# Shaping a nanobody against a bacterial nucleotidyltransferase domain

The target is a bacterial nucleotidyltransferase domain-containing protein, and the binder is a 123-residue nanobody.

Target sequence: MALEAPIDIDPRDWADVLRILREQMPGLEVWAFGSHARRAAKPYSDLDLALRTRQPLTLAQLASITDAFETSDLSIRVDVVDWAATSEAFRRIIERDRVVVQAAA

Starting nanobody: QVQLQESGGGLVQAGGSLRLTCALSERTFSLYPMGWFRQPPGKEREFVASLEVVDGTTHYTDSVKGRFTISRDNAENTLYLQMNSLKTEDTAVYYCAAVRFSEYFPGRFTIYWGQGTQVTVSS

Backbone model:
């Protein structure tokens, strides 16, 4: 478990992201991609996360993780991608810049 | 944008029935996984039931199985929740939810929530 974030993010926000991912998606590999993963985020850039699911998430799971991020004290918005539900083309885009932020357990 | 409007809530005696209705503003209803959530007084919003788009599979939280039925009418662009054998613990604001996946970035999604409709079950 890293003491410092592997992406360009406020440490307080990073702690909340990790907590939410552990609670909502325990043991699931999660990647950051986009501007935060490239260390090119501007103020208020959304954090893009890919959930490395093997099966599409249920509506209950999608709603739960969205509520967790939206009701948190995060200073940034978090956009989530369901890997099992995405296309090969988008997967290649995500893989290009990806940074692992939660390792598979 | 997608707008959801719940209706059908009200006051009902325990053991009674209500049918909740959720109307979607967008005509592409068949593309949206949909479900019902509820927020009991002083508690967090919790899952009740969902309907998957592709195979029509339904899911229910344990406390409502056998009593509640989720269904939809694509011609009316409407989602329903039939609630039978109501209990006082079913008292909550009920919310309809829909998930819209991006056409350009599949797997990216947005959840749309309705305004909620109050269900009160008296003993």
């Amino acid at each position: 478990m890293a003491l410092e974030a592997p992406i360009d993010i406020d440490p307080r926000d990073w702690a909340d992201v990790l907590r939410i991912l552990r609670e909502q998606m325990p043991g699931l590999e999660v990647w950051a991609f986009g501007s935060h993963a490239r260390r090119a985020a501007k103020p208020y850039s959304d954090l893009d996360l890919a959930l490395r699911t093997r099966q599409p998430l249920t509506l209950a799971q999608l709603a739960s993780i969205t509520d967790a991020f939206e009701t948190s004290d995060l200073s940034i918005r978090v956009d989530v991608v369901d890997w099992a539900a995405t296309s090969e083309a988008f997967r290649r885009i995500i893989e290009r810049d990806r940074v692992v932020v939660q390792a598979a357990a | 944008q997608v707008q959801l409007q719940e209706s059908g809530g009200g006051l009902v005696q325990a053991g009674g029935s209500l049918r909740l209705t959720c109307a979607l503003s967008e005509r592409t209803f068949s593309l949206y996984p949909m479900g019902w959530f509820r927020q009991p007084p002083g508690k967090e919003r919790e899952f009740v039931a969902s309907l998957e788009v592709v195979d029509g599979t339904t899911h229910y939280t344990d406390s409502v199985k056998g009593r509640f039925t989720i269904s939809r009418d694509n011609a009316e662009n409407t989602l329903y929740l039939q609630m039978n054998s109501l209990k006082t613990e079913d008292t909550a604001v009920y919310y309809c939810a829909a998930v819209r996946f991006s056409e350009y970035f599949p797997g990216r999604f947005t959840i749309y929530w309705g305004q909620g409709t109050q269900v009160t079950v008296s003993s």

The site combines a helical face carrying target Leu59, Ala60, Leu62 and Ala63, strands bearing Asp48 and Val80 to Asp82, and a neighboring stretch from Ala85 to Phe90. The starting nanobody meets it mainly through its framework and CDR3, the third of its variable loops. Numbering runs sequentially along each chain rather than following an antibody scheme.

All structures and binding outcomes here are computed predictions, not measurements. Each candidate makes substitutions in the baseline, the best nanobody so far, and is compared with it.

## 1. Ser50 to Tyr, Arg108 to Val, Phe109 to Val

Ser50 in CDR2 grazes target Leu59. In CDR3, Arg108 forms a salt bridge with target Asp48 and rests against Val81, while Phe109 lies on target Leu62 and Val80.

Predicted binding is greatly reduced, and the baseline stands. The model cannot place the candidate reliably. Lost charge pairing, lost hydrophobic bulk or crowding by tyrosine could each contribute.

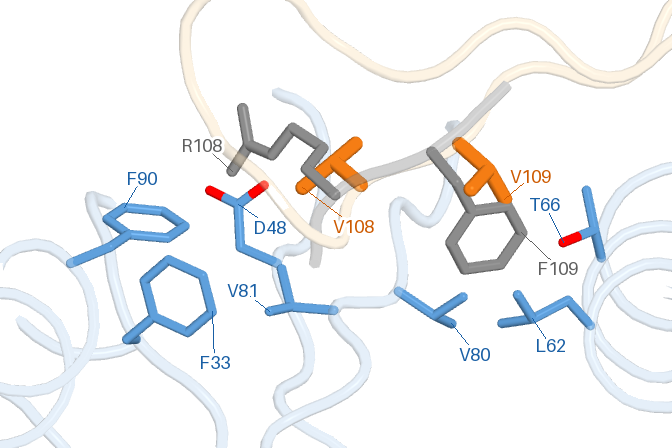
Arg108 to Val and Phe109 to Val near target Asp48, Leu62, Val80 and Val81, with old side chains gray, new ones orange and target residues blue. In every panel, a dashed line is a polar contact in that particular model; only those that persist from model to model count as bonds in the text.

## 2. Ser30 to Arg

Ser30 in CDR1 has no consistent contact with the target.

Predicted binding is essentially unchanged, so serine stays. Arginine finds no partner either, suggesting that this position lies outside the interface.

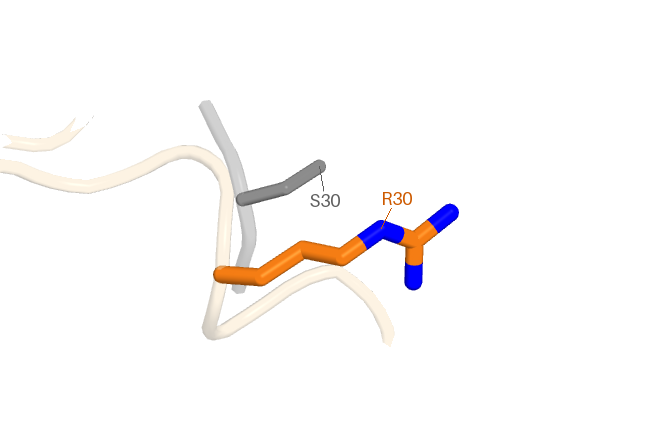
Ser30 to Arg, with no target residue close enough to draw.

## 3. Phe101 to Tyr

Phe101 in CDR3 rests against target Leu62.

Predicted affinity increases sharply, and this candidate becomes the baseline. Tyr101 leans on target Ala85. In CDR2, Glu52 and His59 gain contact with target Thr58, and Glu52 hydrogen-bonds to the backbone of target Leu59. Binder Arg45 loses its salt bridge to target Asp67, and binder Val99 loses contact with target Leu59. The added hydroxyl may suit a partly polar edge and shift how the whole nanobody sits.

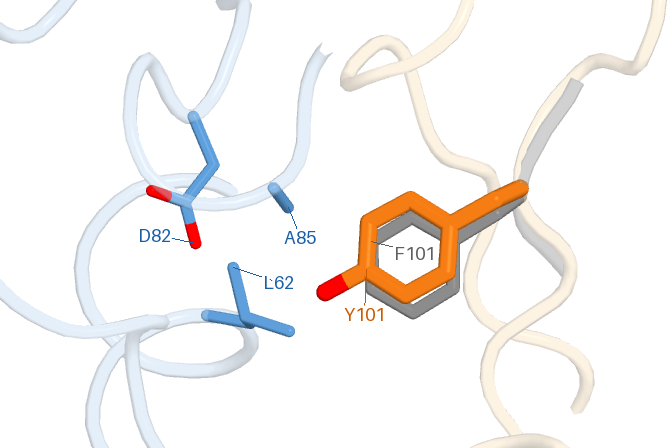
Phe101 to Tyr beside target Leu62, Asp82 and Ala85.

## 4. Gly35 to Arg, Ser50 to Leu, Phe105 to Ser

Gly35 in CDR1 skims target Leu59, which Ser50 now contacts. Phe105 in CDR3 lies against target Phe90.

The candidate badly underperforms in silico and is dropped. No dependable binding arrangement emerges. Larger side chains may crowd target Leu59, although no single substitution can be blamed.

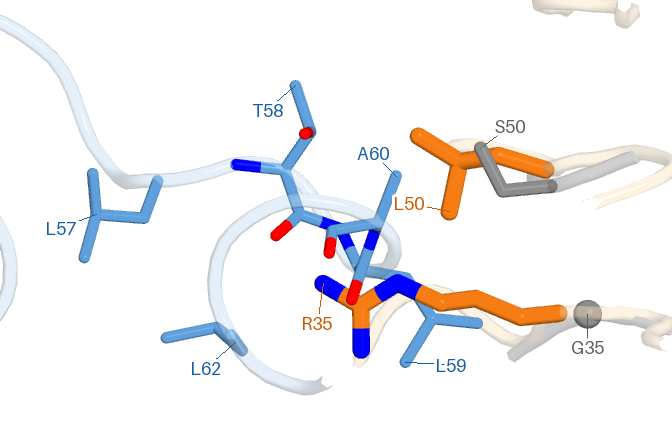
Ser50 to Leu and Gly35 to Arg, overlaid on the baseline pose near target Thr58, Leu59 and Ala60.

## 5. Phe109 to Leu

Phe109 covers target Leu62 and Val80, spanning helix and strand.

By the model, this candidate is far less likely to bind, so phenylalanine stays. The complex has no trustworthy geometry. Since leucine is also hydrophobic, the patch probably needs the ring's size and flat shape.

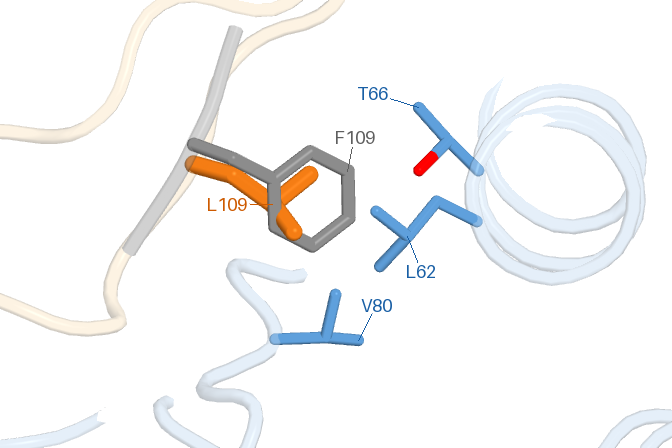
Phe109 to Leu beside target Leu62, Thr66 and Val80.

## 6. Gly107 to Glu

Gly107 in CDR3 makes a backbone-to-backbone hydrogen bond with target Asp82.

The substitution is predicted to diminish binding severely and is discarded. The nanobody's placement becomes uncertain. Glycine fits tight spaces and allows unusual backbone angles, and either property could matter here.

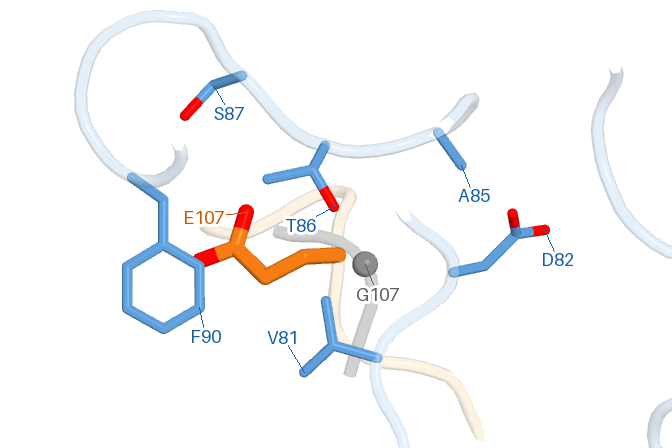
Gly107 to Glu near target Val81, Asp82, Ala85 and Thr86.

## 7. Phe105 to Glu

Phe105 sets its ring against target Phe90.

Predicted binding is improved, and Glu105 joins the baseline. Glutamate still contacts target Phe90, while binder Pro106 loses its backbone hydrogen bond to target Thr86. Perhaps the side chain's carbons cover the ring while its charge stays in water, but the contacts do not explain the gain.

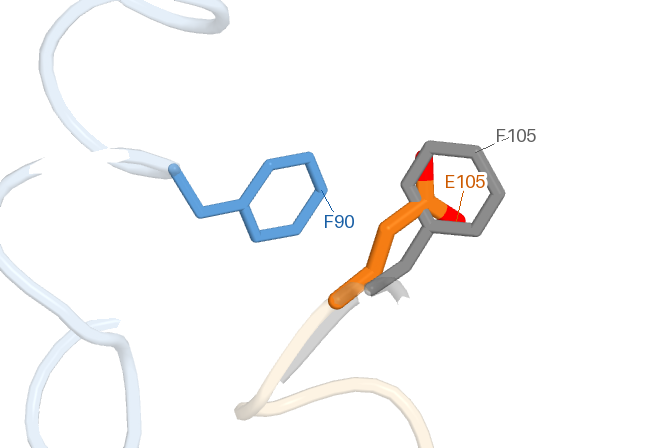
Phe105 to Glu beside target Phe90.

## 8. Pro33 to Tyr

Pro33 in CDR1 makes no lasting contact with the target.

Predicted affinity holds about level, and proline is retained. Yet Tyr33 hydrogen-bonds to the backbone of target Leu57 and touches Leu57, Thr58, Leu59 and Leu62. Losing proline's rigidity may offset these additions; extra contacts alone do not guarantee a better design.

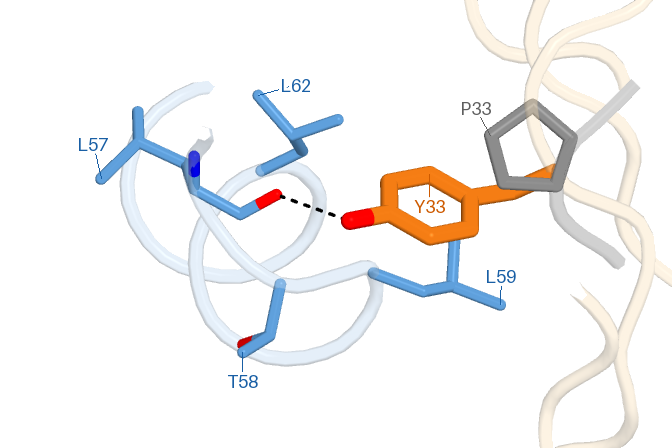
Pro33 to Tyr beside target Leu57, Thr58, Leu59 and Leu62.

## 9. Gly35 to Gln, Ala97 to Leu, Pro106 to Gly

Gly35 and CDR3's Ala97 both brush target Leu59. Pro106 sits against target Thr86 and Ser87.

Predicted affinity decreases steeply, leaving the baseline in place. The model settles on no convincing complex. Crowding around target Leu59 and a floppier CDR3 are both plausible causes.

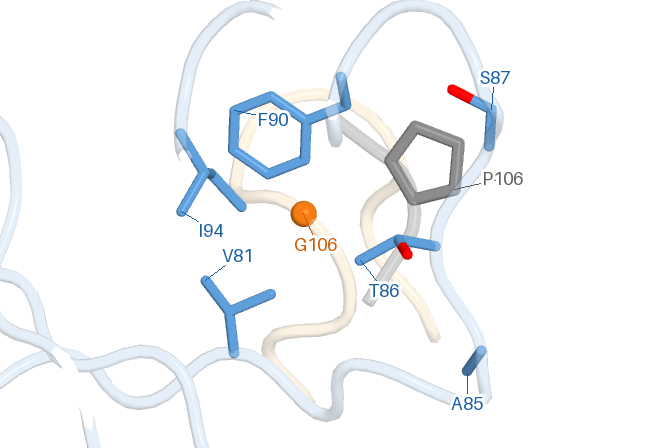
Pro106 to Gly, overlaid on the baseline pose near target Thr86, Ser87 and Phe90.

## 10. Ser50 to Thr, Tyr101 to Leu, Arg108 to His

Ser50 contacts target Leu59, and Tyr101 now only grazes target Leu57, Leu62, Asp82 and Ala85. Arg108 pairs with target Asp48 and lies along Val81 and Phe90.

This combination is predicted to diminish binding greatly and is set aside. Its position on the target is unresolved. Shorter, mostly neutral histidine would struggle to replace arginine's salt bridge, though the other substitutions may also contribute.

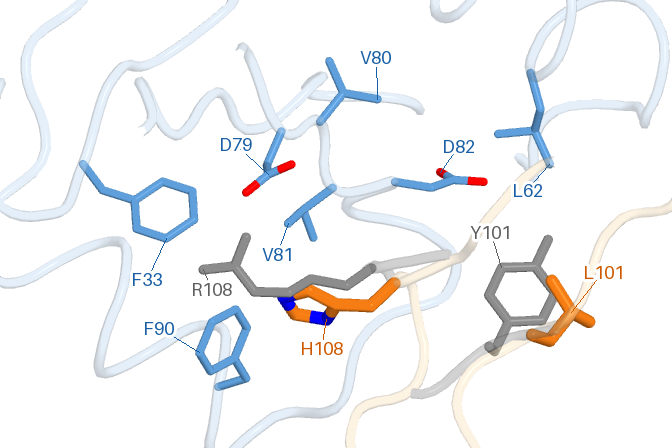
Arg108 to His and Tyr101 to Leu near target Leu62, Val81, Asp82 and Phe90.

## 11. Gly107 to Arg

Gly107 holds the backbone link to target Asp82.

Predicted binding is much reduced, so glycine remains. Arg107 preserves the link and touches target Ala85. Binder Pro106 trades target Ser87 for Phe90, and binder Val99 regains target Leu59. These contacts do not explain the drop, but the poor showing of both charges suggests a problem of space or backbone strain.

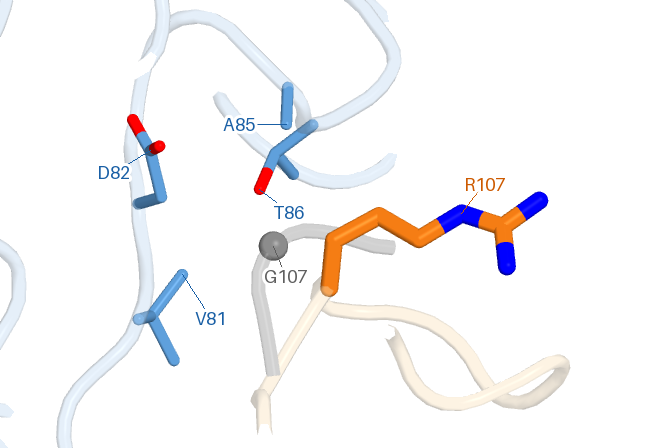
Gly107 to Arg near target Val81, Asp82, Ala85 and Thr86.

## 12. Ser30 to Arg

Ser30, still without a steady target partner, receives arginine again, now alongside Tyr101 and Glu105.

The candidate matches the baseline in silico and is not adopted. Arg30 again makes no persistent contact, consistent with a position away from the site.

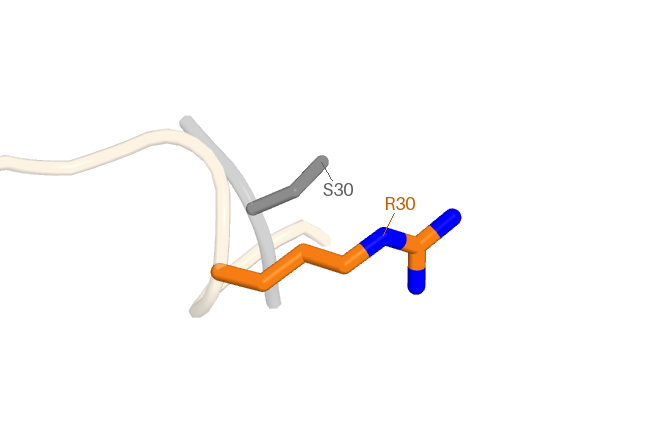
Ser30 to Arg, with the target too distant to appear.

## 13. Gly107 to Tyr

Gly107 meets target Asp82 through its backbone alone.

The model makes this candidate much less likely to bind, and the baseline is kept. Tyr107 contacts target Val81, Thr86 and Phe90 but loses the backbone bond. Binder Glu105 leaves target Phe90 and binder Pro106 leaves Thr86 and Ser87, while binder Arg108 gains a salt bridge to target Asp79. Acidic, basic and aromatic replacements all fare poorly, suggesting that the loop fits best with no side chain here.

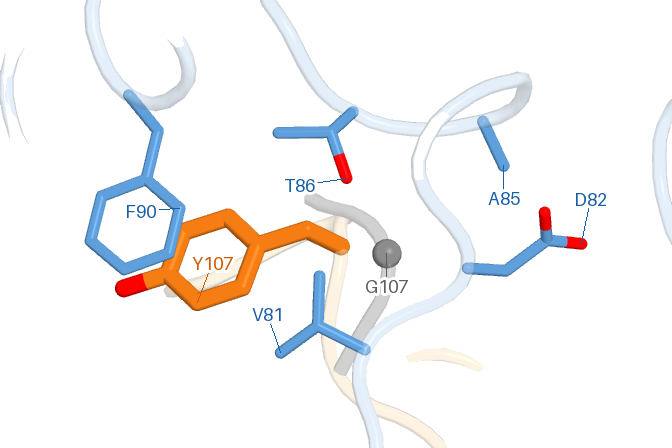
Gly107 to Tyr near target Val81, Asp82, Thr86 and Phe90.

## 14. Arg100 to Glu

Arg100 lies in CDR3 but has no regular target contact.

Reversing its charge leaves predicted binding about unchanged, so arginine stays. Glu100 also lacks a partner, although binder Pro106 recovers its hydrogen bond to target Thr86. Charge seems to matter little here.

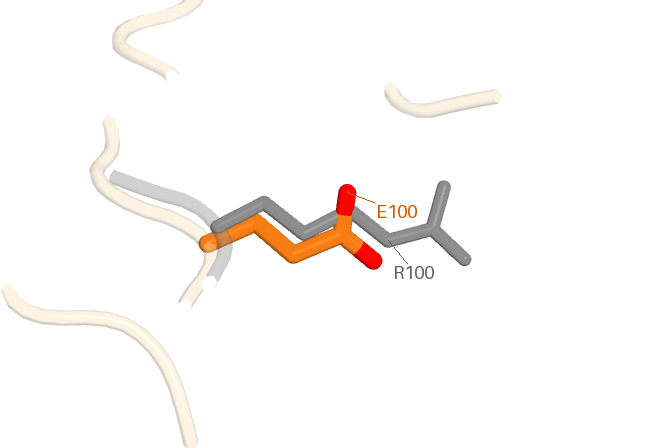
Arg100 to Glu, with no target residue near enough to show.

## 15. Pro33 to His, Tyr101 to Phe, Ser102 to Asp

Pro33 and CDR3's Ser102 lack steady target contacts, while Tyr101 lightly touches target Leu57, Leu62, Asp82 and Ala85.

The candidate underperforms in silico and is not carried forward. His33 and Asp102 find no partners, and Phe101 skims target Leu62 and Ala85. Elsewhere, binder Phe37 gains target Ala60, Val99 gains target Leu59, and Pro106 bonds to target Thr86. Losing the tyrosine hydroxyl is a likely cause, given candidate 3, but is not isolated here.

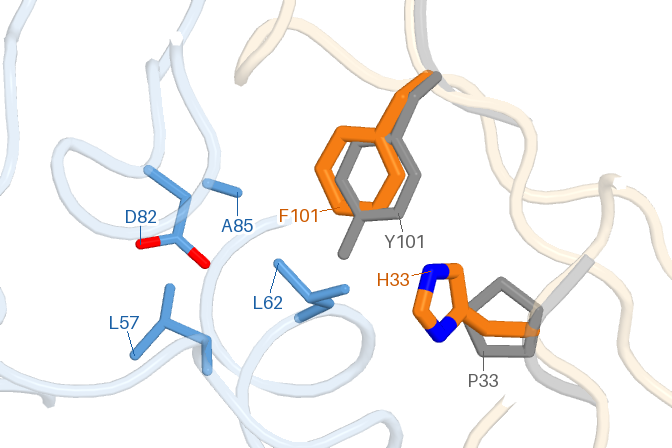
Tyr101 to Phe and Pro33 to His near target Leu57, Leu62, Asp82 and Ala85.

## 16. Phe29 to Ser, Tyr32 to Gly, Met34 to Leu

Within CDR1, Phe29 and Tyr32 have no stable target contacts, and Met34 grazes target Leu59.

Predicted affinity increases, and all three substitutions enter the baseline. Ser29 and Gly32 remain without partners, and Leu34 only brushes target Leu59. However, binder Pro33 now rests on that leucine, and binder Pro106 regains its hydrogen bond to target Thr86. The effect is probably indirect, through a reshaped CDR1, and the credit belongs to the group.

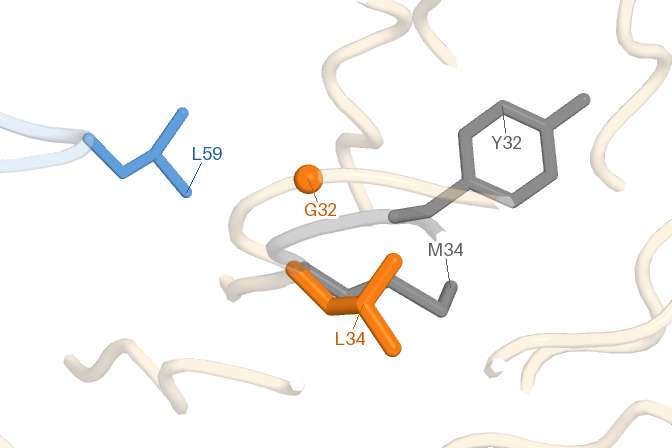
Met34 to Leu and Tyr32 to Gly near target Leu59.

## The resulting design

Candidate 16 is the best overall, carrying Ser29, Gly32, Leu34, Tyr101 and Glu105. It far outperforms the starting nanobody in silico, and its interface is modeled with confidence.

Final nanobody: QVQLQESGGGLVQAGGSLRLTCALSERTSSLGPLGWFRQPPGKEREFVASLEVVDGTTHYTDSVKGRFTISRDNAENTLYLQMNSLKTEDTAVYYCAAVRYSEYEPGRFTIYWGQGTQVTVSS

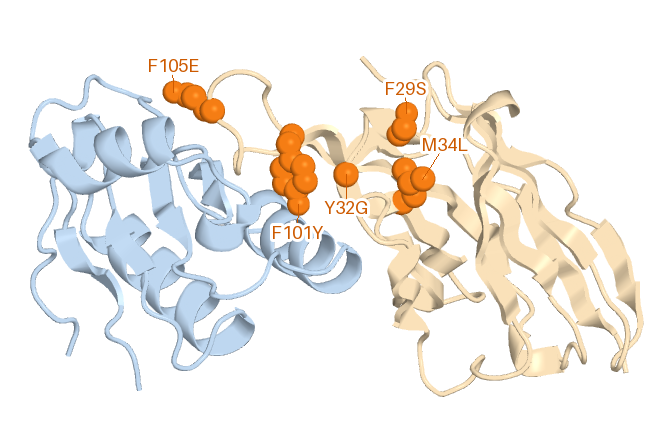
The final complex, with the target pale blue, the binder pale orange and side chains that differ from the start as orange spheres.

## What this target wants from a binder

The predictions favor hydrophobic cover for the target's helical face. Binder Pro33, Phe37, Phe47, Val99, Ile111 and Trp113 supply it across target Leu59, Ala60, Leu62 and Ala63, while binder Ser50 and His59 meet target Leu59 and Thr58, respectively.

CDR3 has the clearest preferences. The model favors the ring of Phe109 over target Leu62 and Val80, and Gly107 for the backbone bond to target Asp82. Tyrosine beats phenylalanine at binder position 101, beside target Ala85, as does glutamate at 105, beside target Phe90. Arg108, paired with target Asp48, and Pro106, against target Thr86 and Ser87, look worth keeping, although they are replaced only in combinations.

The predictions argue against adding a side chain at binder position 107 or shrinking 109 and, less conclusively, against enlarging 35, 50 or 97 near target Leu59. They show no benefit from the charge changes at 30 and 100, but suggest that reshaping CDR1 can help even through residues that make little contact themselves.